Biochemist: The target is a PAAR domain-containing protein from Pseudomonas.

Its sequence is: MNAPPLPLYTNEVSPEFLCRLDDSPFTEEQLAGFDNEVMAIIHLQQAYTEEHRPYAIYRVATEGSQTRYGGVIQQAAAPLVFTLDNGQKVTAAQKGDYVVYADGGTAQIITGAGEGDNDLALVGSRLCNGDEIINTLQGSYLLVAREGVSMAEDFLPSIEGAETNE

The starting minibinder is: RRARYRAIGPARFDRPSGTEVLLPLGKAVTADLSREDREDALVPAIEETDDGLEPRAVLLSELLDQ

Predicted starting complex, target first:
Amino acid sequence: MNAPPLPLYTNEVSPEFLCRLDDSPFTEEQLAGFDNEVMAIIHLQQAYTEEHRPYAIYRVATEGSQTRYGGVIQQAAAPLVFTLDNGQKVTAAQKGDYVVYADGGTAQIITGAGEGDNDLALVGSRLCNGDEIINTLQGSYLLVAREGVSMAEDFLPSIEGAETNE
Amino acid sequence: RRARYRAIGPARFDRPSGTEVLLPLGKAVTADLSREDREDALVPAIEETDDGLEPRAVLLSELLDQ
Repeated sequence: MNAPPLPLYTNEVSPEFLCRLDDSPFTEEQLAGFDNEVMAIIHLQQAYTEEHRPYAIYRVATEGSQTRYGGVIQQAAAPLVFTLDNGQKVTAAQKGDYVVYADGGTAQIITGAGEGDNDLALVGSRLCNGDEIINTLQGSYLLVAREGVSMAEDFLPSIEGAETNE
Repeated sequence: RRARYRAIGPARFDRPSGTEVLLPLGKAVTADLSREDREDALVPAIEETDDGLEPRAVLLSELLDQ
């Protein structure tokens, strides 16, 4: 055993994590120092986040993401690169990229964030063989779902369950 | 050329998917940014002045253009 496993991230987060997504980045002292024009902007932002509270997050899958049936994303082609905490750079995956299994077989990613979001693959994306991406190496780039905001039809669409379960 | 602002939180964008992206400036390299995202997104930042550091809410366009 030569290296520790890299940290792996999922979409599972605590209610506290969701609540903190909208925490002010400013201290109370800093807020007290802002003029009225800046405070008006901050209050409008707060009103938006209070009306549209987060209920879920989705993380972008990368090279090194694993799947439920034991596959790994080895070649990722999306136009987005992450620098991990250890300095390693990993590329985001997208619909159409392949997952590789231990036996050398492959399966293609067929769902993601949708065409309007570069078809980015996410934790939760499905593969053509029914497999699913279950984790990712990057934890900081988030797609946040908010109450009252409709999701696009091609955002992680359901593709297989209805026909077999009638 | 010295940067006027330093981001202290993520850039935030609404996406066609219906999600809001939280983009960690400095940890992710390049996503295409629409003109609307650049002109409407606010980023919490610190401004360096001759008198010290001051907290600001800055348009993403100003942060990227510095």

Structural biologist: All the structures and effects we discuss come from a prediction model, not from measurement, and real binding may differ.

Biochemist: The first candidate carries D14I, S17D, P24R and T30E. How does it fare?

Structural biologist: Predicted binding is weaker, so the starting sequence remains the working design. The binder's loop residue S17 hydrogen-bonds to the target's D117, and aspartate replaces that bond with a negative charge beside another, a plausible cost. R24, also in a loop, gains a backbone bond to target S140 but leaves Y141. Positions 14 and 30 hardly touch the target before or after. No single edit can be blamed.

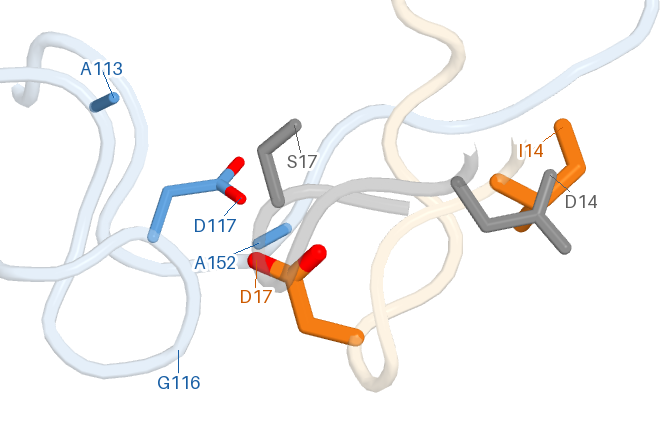
S17D and D14I near target G116, D117 and A152, with the old binder overlaid on the new pose, old side chains gray, new ones orange and target residues blue. The close-ups each come from a single predicted structure, whose polar contacts are dashed; the text goes by what most predictions agree on, which may be fewer bonds.

Biochemist: What about L23T with R56F?

Structural biologist: The modelled interaction gets weaker. Position 23, in the binder's third strand, lies against the target's Y141 as either residue, while position 56, in the fifth strand, only grazes target F26 and F34. The contacts don't explain the loss, though threonine may offer the aromatic ring too little nonpolar surface.

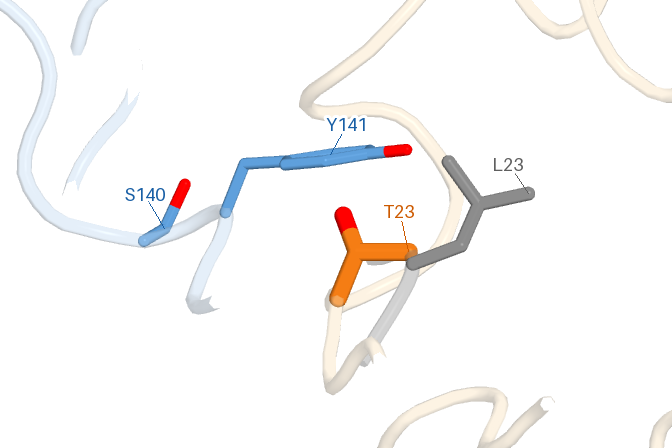
L23T beside target S140 and Y141.

Biochemist: And E20V alone?

Structural biologist: Predicted binding is far weaker, and the model cannot place the binder reliably. E20, in the third strand, pairs its backbone with the target's V144 and forms a salt bridge with R146. Valine could still make backbone bonds but has no charge, so I infer that the salt bridge matters.

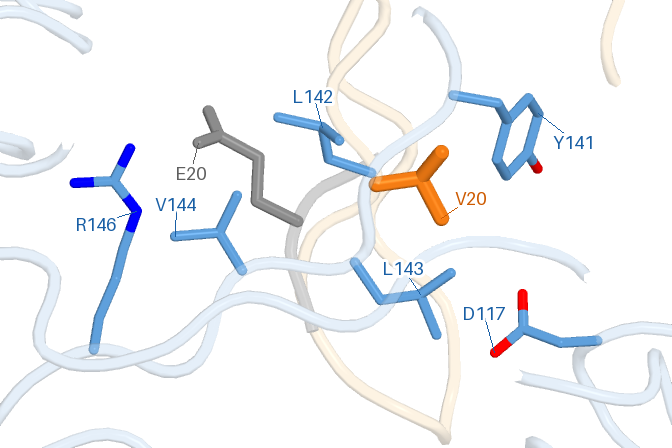
E20V with target V144, R146 and neighbouring residues.

Biochemist: What happens with V29L and T30V?

Structural biologist: Predicted binding is essentially unchanged, and the working design stays. In this binder loop, position 29 gives up its backbone bond to the target's V81, while V30 settles against L80 and the binder's D32 against P79. The added packing may offset the lost bond.

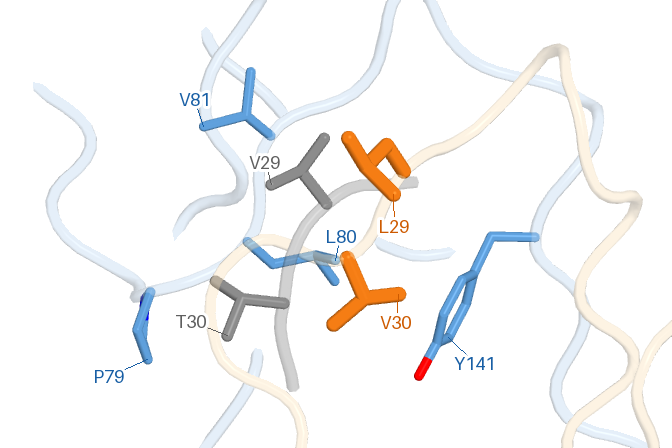
V29L and T30V near target P79, L80 and V81.

Biochemist: How do P24L and A28G do?

Structural biologist: The modelled interaction gets stronger, making this the working design. Just past the third strand, P24 rested on the target's S140 and Y141. L24 lies against S140 and L142 and makes a backbone hydrogen bond with S140, plausibly because it has the amide hydrogen that proline lacks. R24 made that bond too in a weaker candidate, so the bond is no guarantee.

Loop position 28 loses its packing on target F82, but glycine's flexibility may help the loop resettle: binder residues 29 to 32 now run along target V81 to L84. Elsewhere, the binder's F13 reaches target Y141, R15 trades a hydrogen bond to G116 for one to N118, and R12 loses its salt bridge with D22. The two edits share the credit.

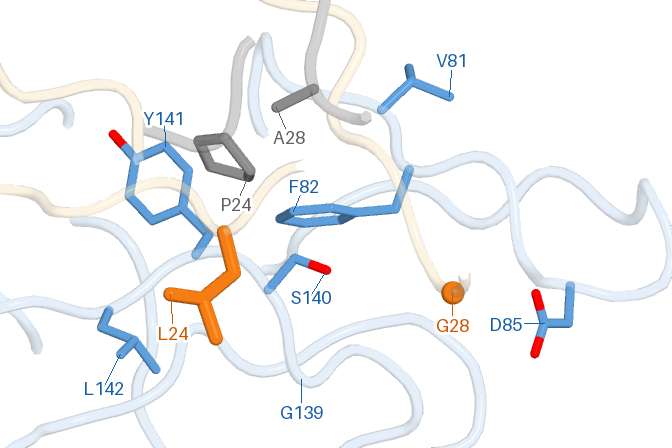
P24L and A28G with target F82, D85, S140 and L142.

Biochemist: What do V29P and T30L do to that loop?

Structural biologist: They make predicted binding much weaker. The binder's V29 now touches target F82, L84 and Q138, with a backbone bond to S140. Proline keeps all of this except F82, and L30 retains threonine's backbone bond to target T83. So small a change hardly explains the drop, although proline may strain the loop.

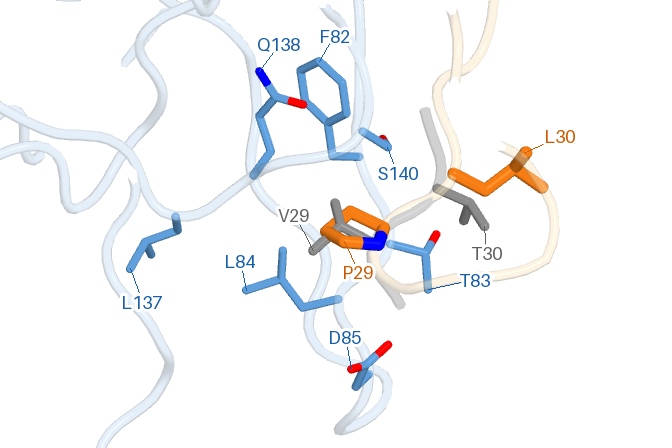
V29P and T30L near target F82, T83, L84, Q138 and S140.

Biochemist: Take G28Y, A31Y, A45W and P55K together.

Structural biologist: The modelled interaction is far weaker, with no trustworthy arrangement of the complex. In the working design, the binder's loop residue A31 sits on target F82, and P55, in the fifth strand, on F26 and F34. G28 and fourth-strand A45 only skim the surface. Bulky rings may not fit where such small residues were, and lysine is a poor partner for phenylalanines, but these effects can't be separated.

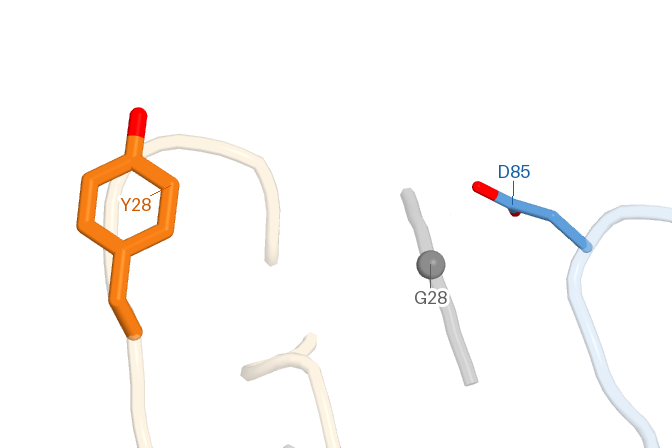
G28Y near target D85, with the variant overlaid on the earlier design's pose.

Biochemist: What does S17R do by itself?

Structural biologist: It weakens predicted binding. Although arginine's charge complements the target's D117, it loses serine's hydrogen bond to that residue and merely brushes G116. The binder's R15 also loses its packing on D117 and its bond to N118. A short hydroxyl side chain seems to suit this spot better than either charge.

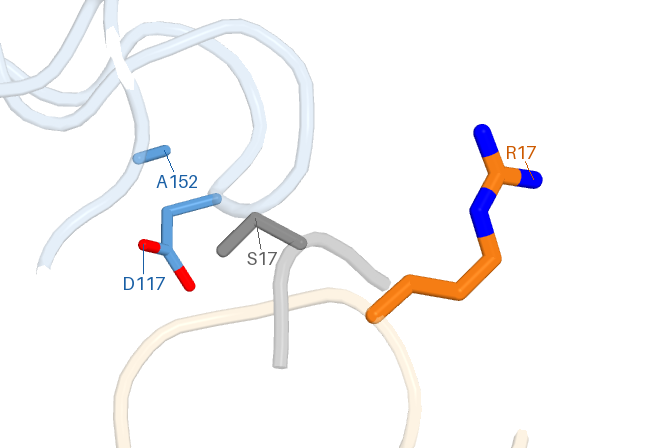
S17R near target D117 and A152.

Biochemist: And E20W with L23Y?

Structural biologist: Predicted binding falls a long way, and no dependable pose emerges. Tryptophan cannot form E20's salt bridge with the target's R146, which fits the E20V result. Tyrosine may also crowd target S140 and Y141, where L23 lies, but its share is unknown.

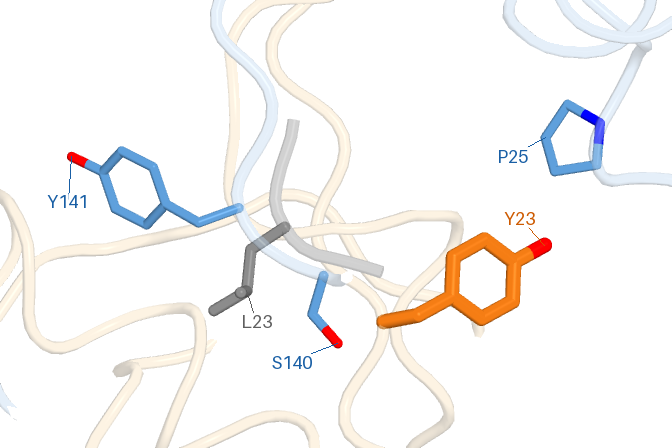
L23Y near target P25, S140 and Y141, with the variant overlaid on the earlier design's pose.

Biochemist: How about S17V, L22H, V29G and D32E?

Structural biologist: The modelled interaction gets much weaker. V17 cannot make serine's bond to the target's D117, and the binder's R15 loses its salt bridge there. H22, in the third strand, keeps leucine's contacts but puts a polar ring among the target's nonpolar L21, L142 and V144. G29 gains a backbone bond to target D85 while giving up packing on F82, L84 and Q138. E32 preserves aspartate's contacts with target V81, T83 and K89, so I suspect the other edits more.

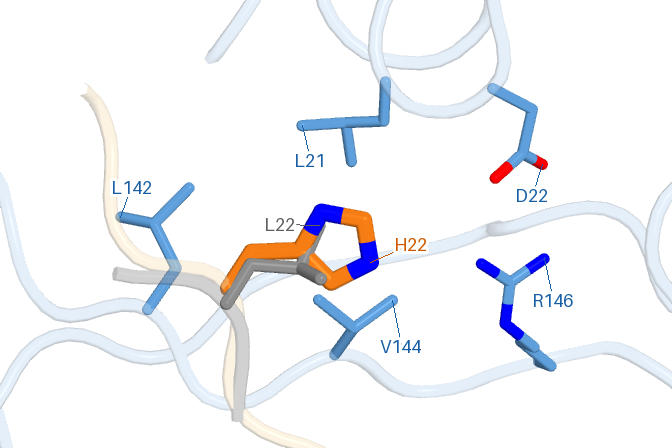
L22H among target L21, L142 and V144.

Biochemist: What comes of R15V, S17R, D32T and P55F?

Structural biologist: Far weaker predicted binding, with the binder's position left uncertain. The edits remove the charges behind two salt bridges, from second-strand R15 to the target's D117 and from D32 to the target's K89. S17R was already unfavorable alone, and phenylalanine may be too large for P55's place on target F26 and F34.

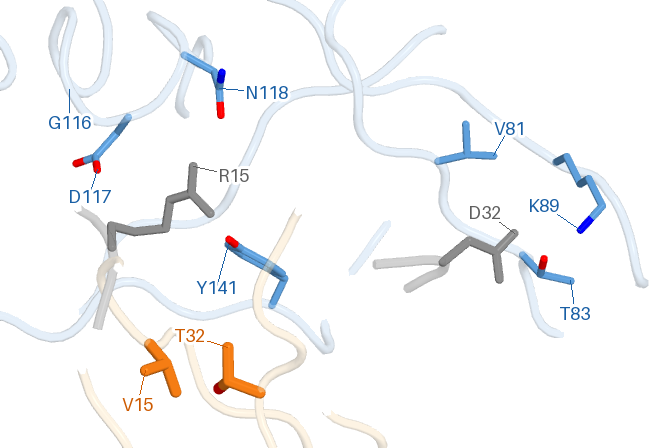
D32T and R15V near target T83, K89, D117 and N118, with the variant overlaid on the earlier design's pose.

Biochemist: And T30V with P44K?

Structural biologist: Again the modelled interaction is much weaker, without a reliable pose. The binder's T30 bonds to target T83 through its backbone, which valine could also do. P44, in the fourth strand, nestles against target P25, where a long, charged lysine may fit badly. I lean toward that explanation, though T30V's earlier neutral showing came with V29L and a differently seated loop.

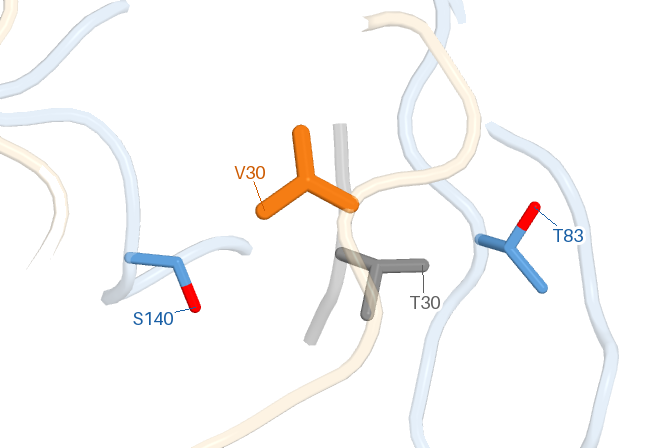
T30V near target T83 and S140, with the variant overlaid on the earlier design's pose.

Biochemist: What about E20P and A31M?

Structural biologist: Predicted binding is far weaker, and the model finds no convincing complex. Proline removes both the charge that pairs with the target's R146 and the amide hydrogen available for strand pairing with V144. Methionine also adds length where A31 meets target F82, with an effect I can't isolate.

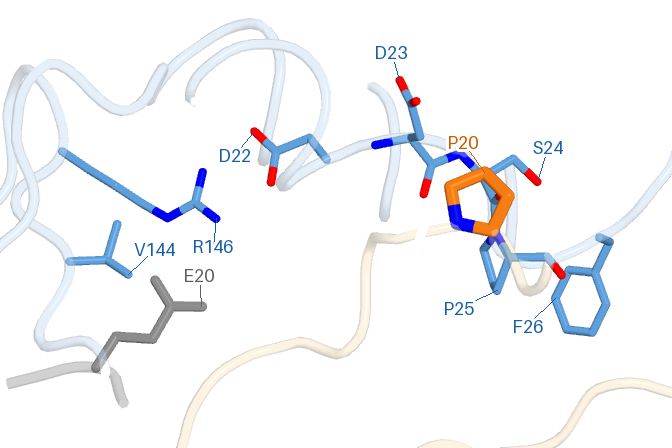
E20P near target V144 and R146, with the variant overlaid on the earlier design's pose.

Biochemist: How does L22V do alone?

Structural biologist: Predicted binding is stronger, and this becomes the working design. Valine keeps the backbone bond to the target's L142 and the packing on V144, while losing touch with L21. No new contact accounts for the gain. Beta-branched residues favor strands, so valine may steady the pairing while keeping the site nonpolar.

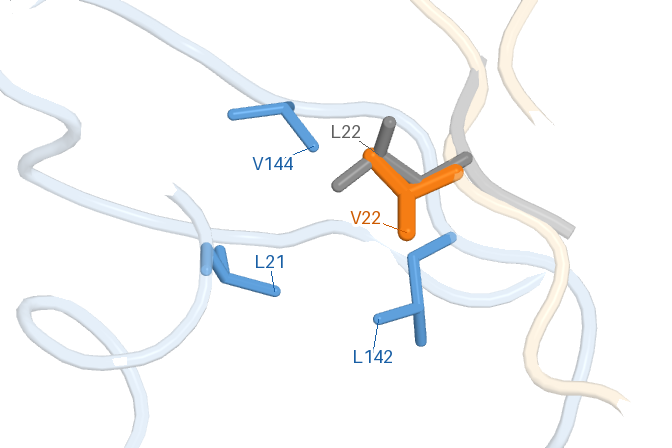
L22V beside target L21, L142 and V144.

Biochemist: Now T19I, V29S, A31V and A57I.

Structural biologist: The modelled interaction gets stronger, and all four edits enter the working design. In the third strand, I19 gives up threonine's hydrogen bond to the target's D117 but extends its packing from L143 to M151 and F155. S29 keeps valine's contacts and adds hydrogen bonds to target S140 and the G139 backbone. V31 reaches target L80 as well as F82. In the fifth strand, A57 had no lasting contact, whereas I57 meets target F26, V38 and I42.

The binder's D32 loses its salt bridge with K89. Better coverage of nonpolar patches and the new serine bonds probably outweigh the losses, but no one edit can claim the gain.

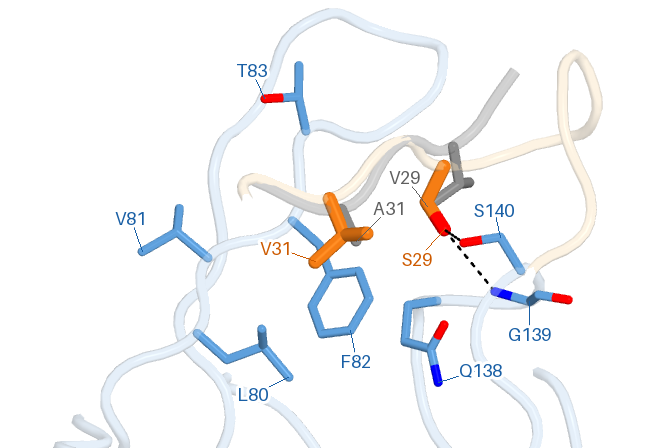
V29S and A31V with target L80, F82, Q138, G139 and S140.

Biochemist: What follows from R12L and P16L?

Structural biologist: Predicted binding drops sharply, and the pose can no longer be trusted. R12, in the second strand, hydrogen-bonds to the backbone of the target's L21. Leucine would relieve its closeness to the like-charged target R146, but its side chain cannot make that bond. P16 hardly touches target G116 and D117, though its rigidity may shape the loop between the binder's R15 and S17. Either loss could matter.

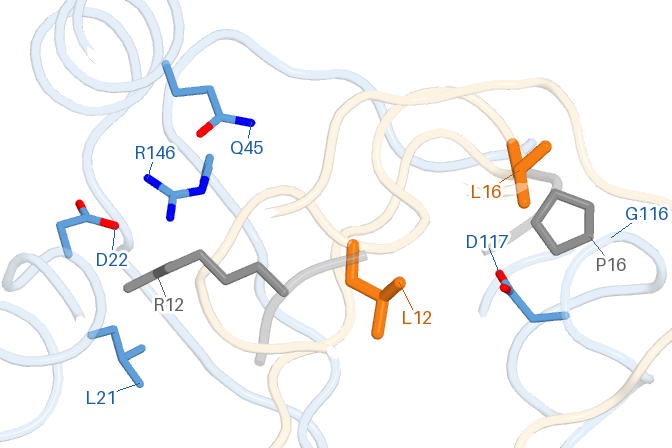
R12L and P16L near target L21, G116, D117 and R146.

Biochemist: And L23V, S29V, T30N and V31I?

Structural biologist: The modelled interaction is weaker, so the working design stands. V23 keeps the target's Y141 but loses S140. V29 loses serine's hydrogen bonds and the packing on target F82, L84 and Q138. N30 retains the backbone bond to target T83, while I31 keeps F82 but leaves L80. The loop appears less well seated, though the cause may be shared.

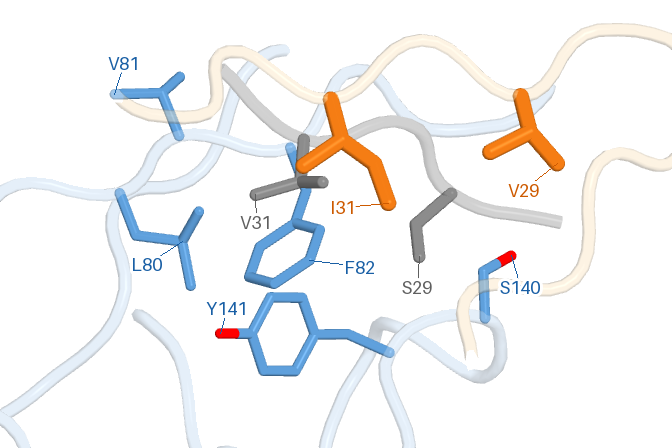
S29V and V31I near target L80, F82 and S140, with the old binder overlaid on the new pose.

Biochemist: Which design is best overall?

Structural biologist: The one carrying T19I, L22V, P24L, A28G, V29S, A31V and A57I. Its interface is modelled with confidence, and its predicted binding is much stronger than the starting design's.

Its sequence is: RRARYRAIGPARFDRPSGIEVVLLLGKGSTVDLSREDREDALVPAIEETDDGLEPRIVLLSELLDQ

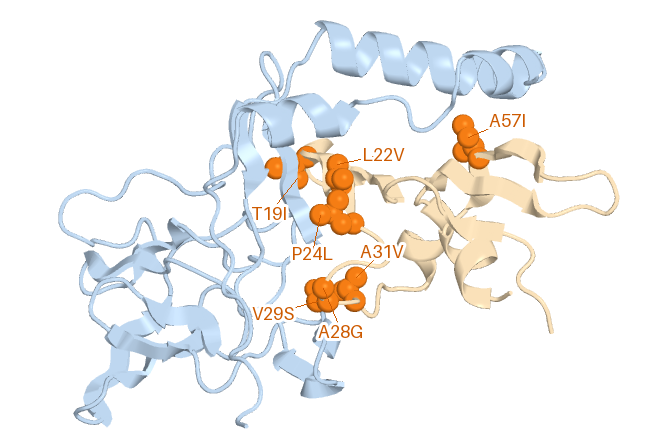
The whole final complex, with the target pale blue, the binder pale orange and side chains that differ from the start as orange spheres.

Biochemist: So what does this target want from a binder?

Structural biologist: The predictions favor a strand whose backbone pairs with target S140, L142 and V144 through binder positions 24, 22 and 20. They favor glutamate at 20 facing R146 and valine at 22, the positions with the clearest evidence alongside serine at 17 for target D117. Nonpolar side chains suit 19, 23 and 24, and arginines at 12 and 15 supply bonds to target L21, D117 and N118.

In the following loop, the favored combination is glycine at 28, serine at 29 for target G139 and S140, and valine at 31 for L80 and F82, with backbone bonds from 30 and 32 to T83 and V81. The nonpolar surface around target P25, F26, F34, V38 and I42 is covered by the binder's I8, P44, P55 and I57.

The predictions argue against losing the acid at 20 or putting a charge at 17. More tentatively, since these edits came in groups, they disfavor removing those arginines, a polar ring at 22, proline at 29, large rings at 28 and 31, and lysine at 44 or 55.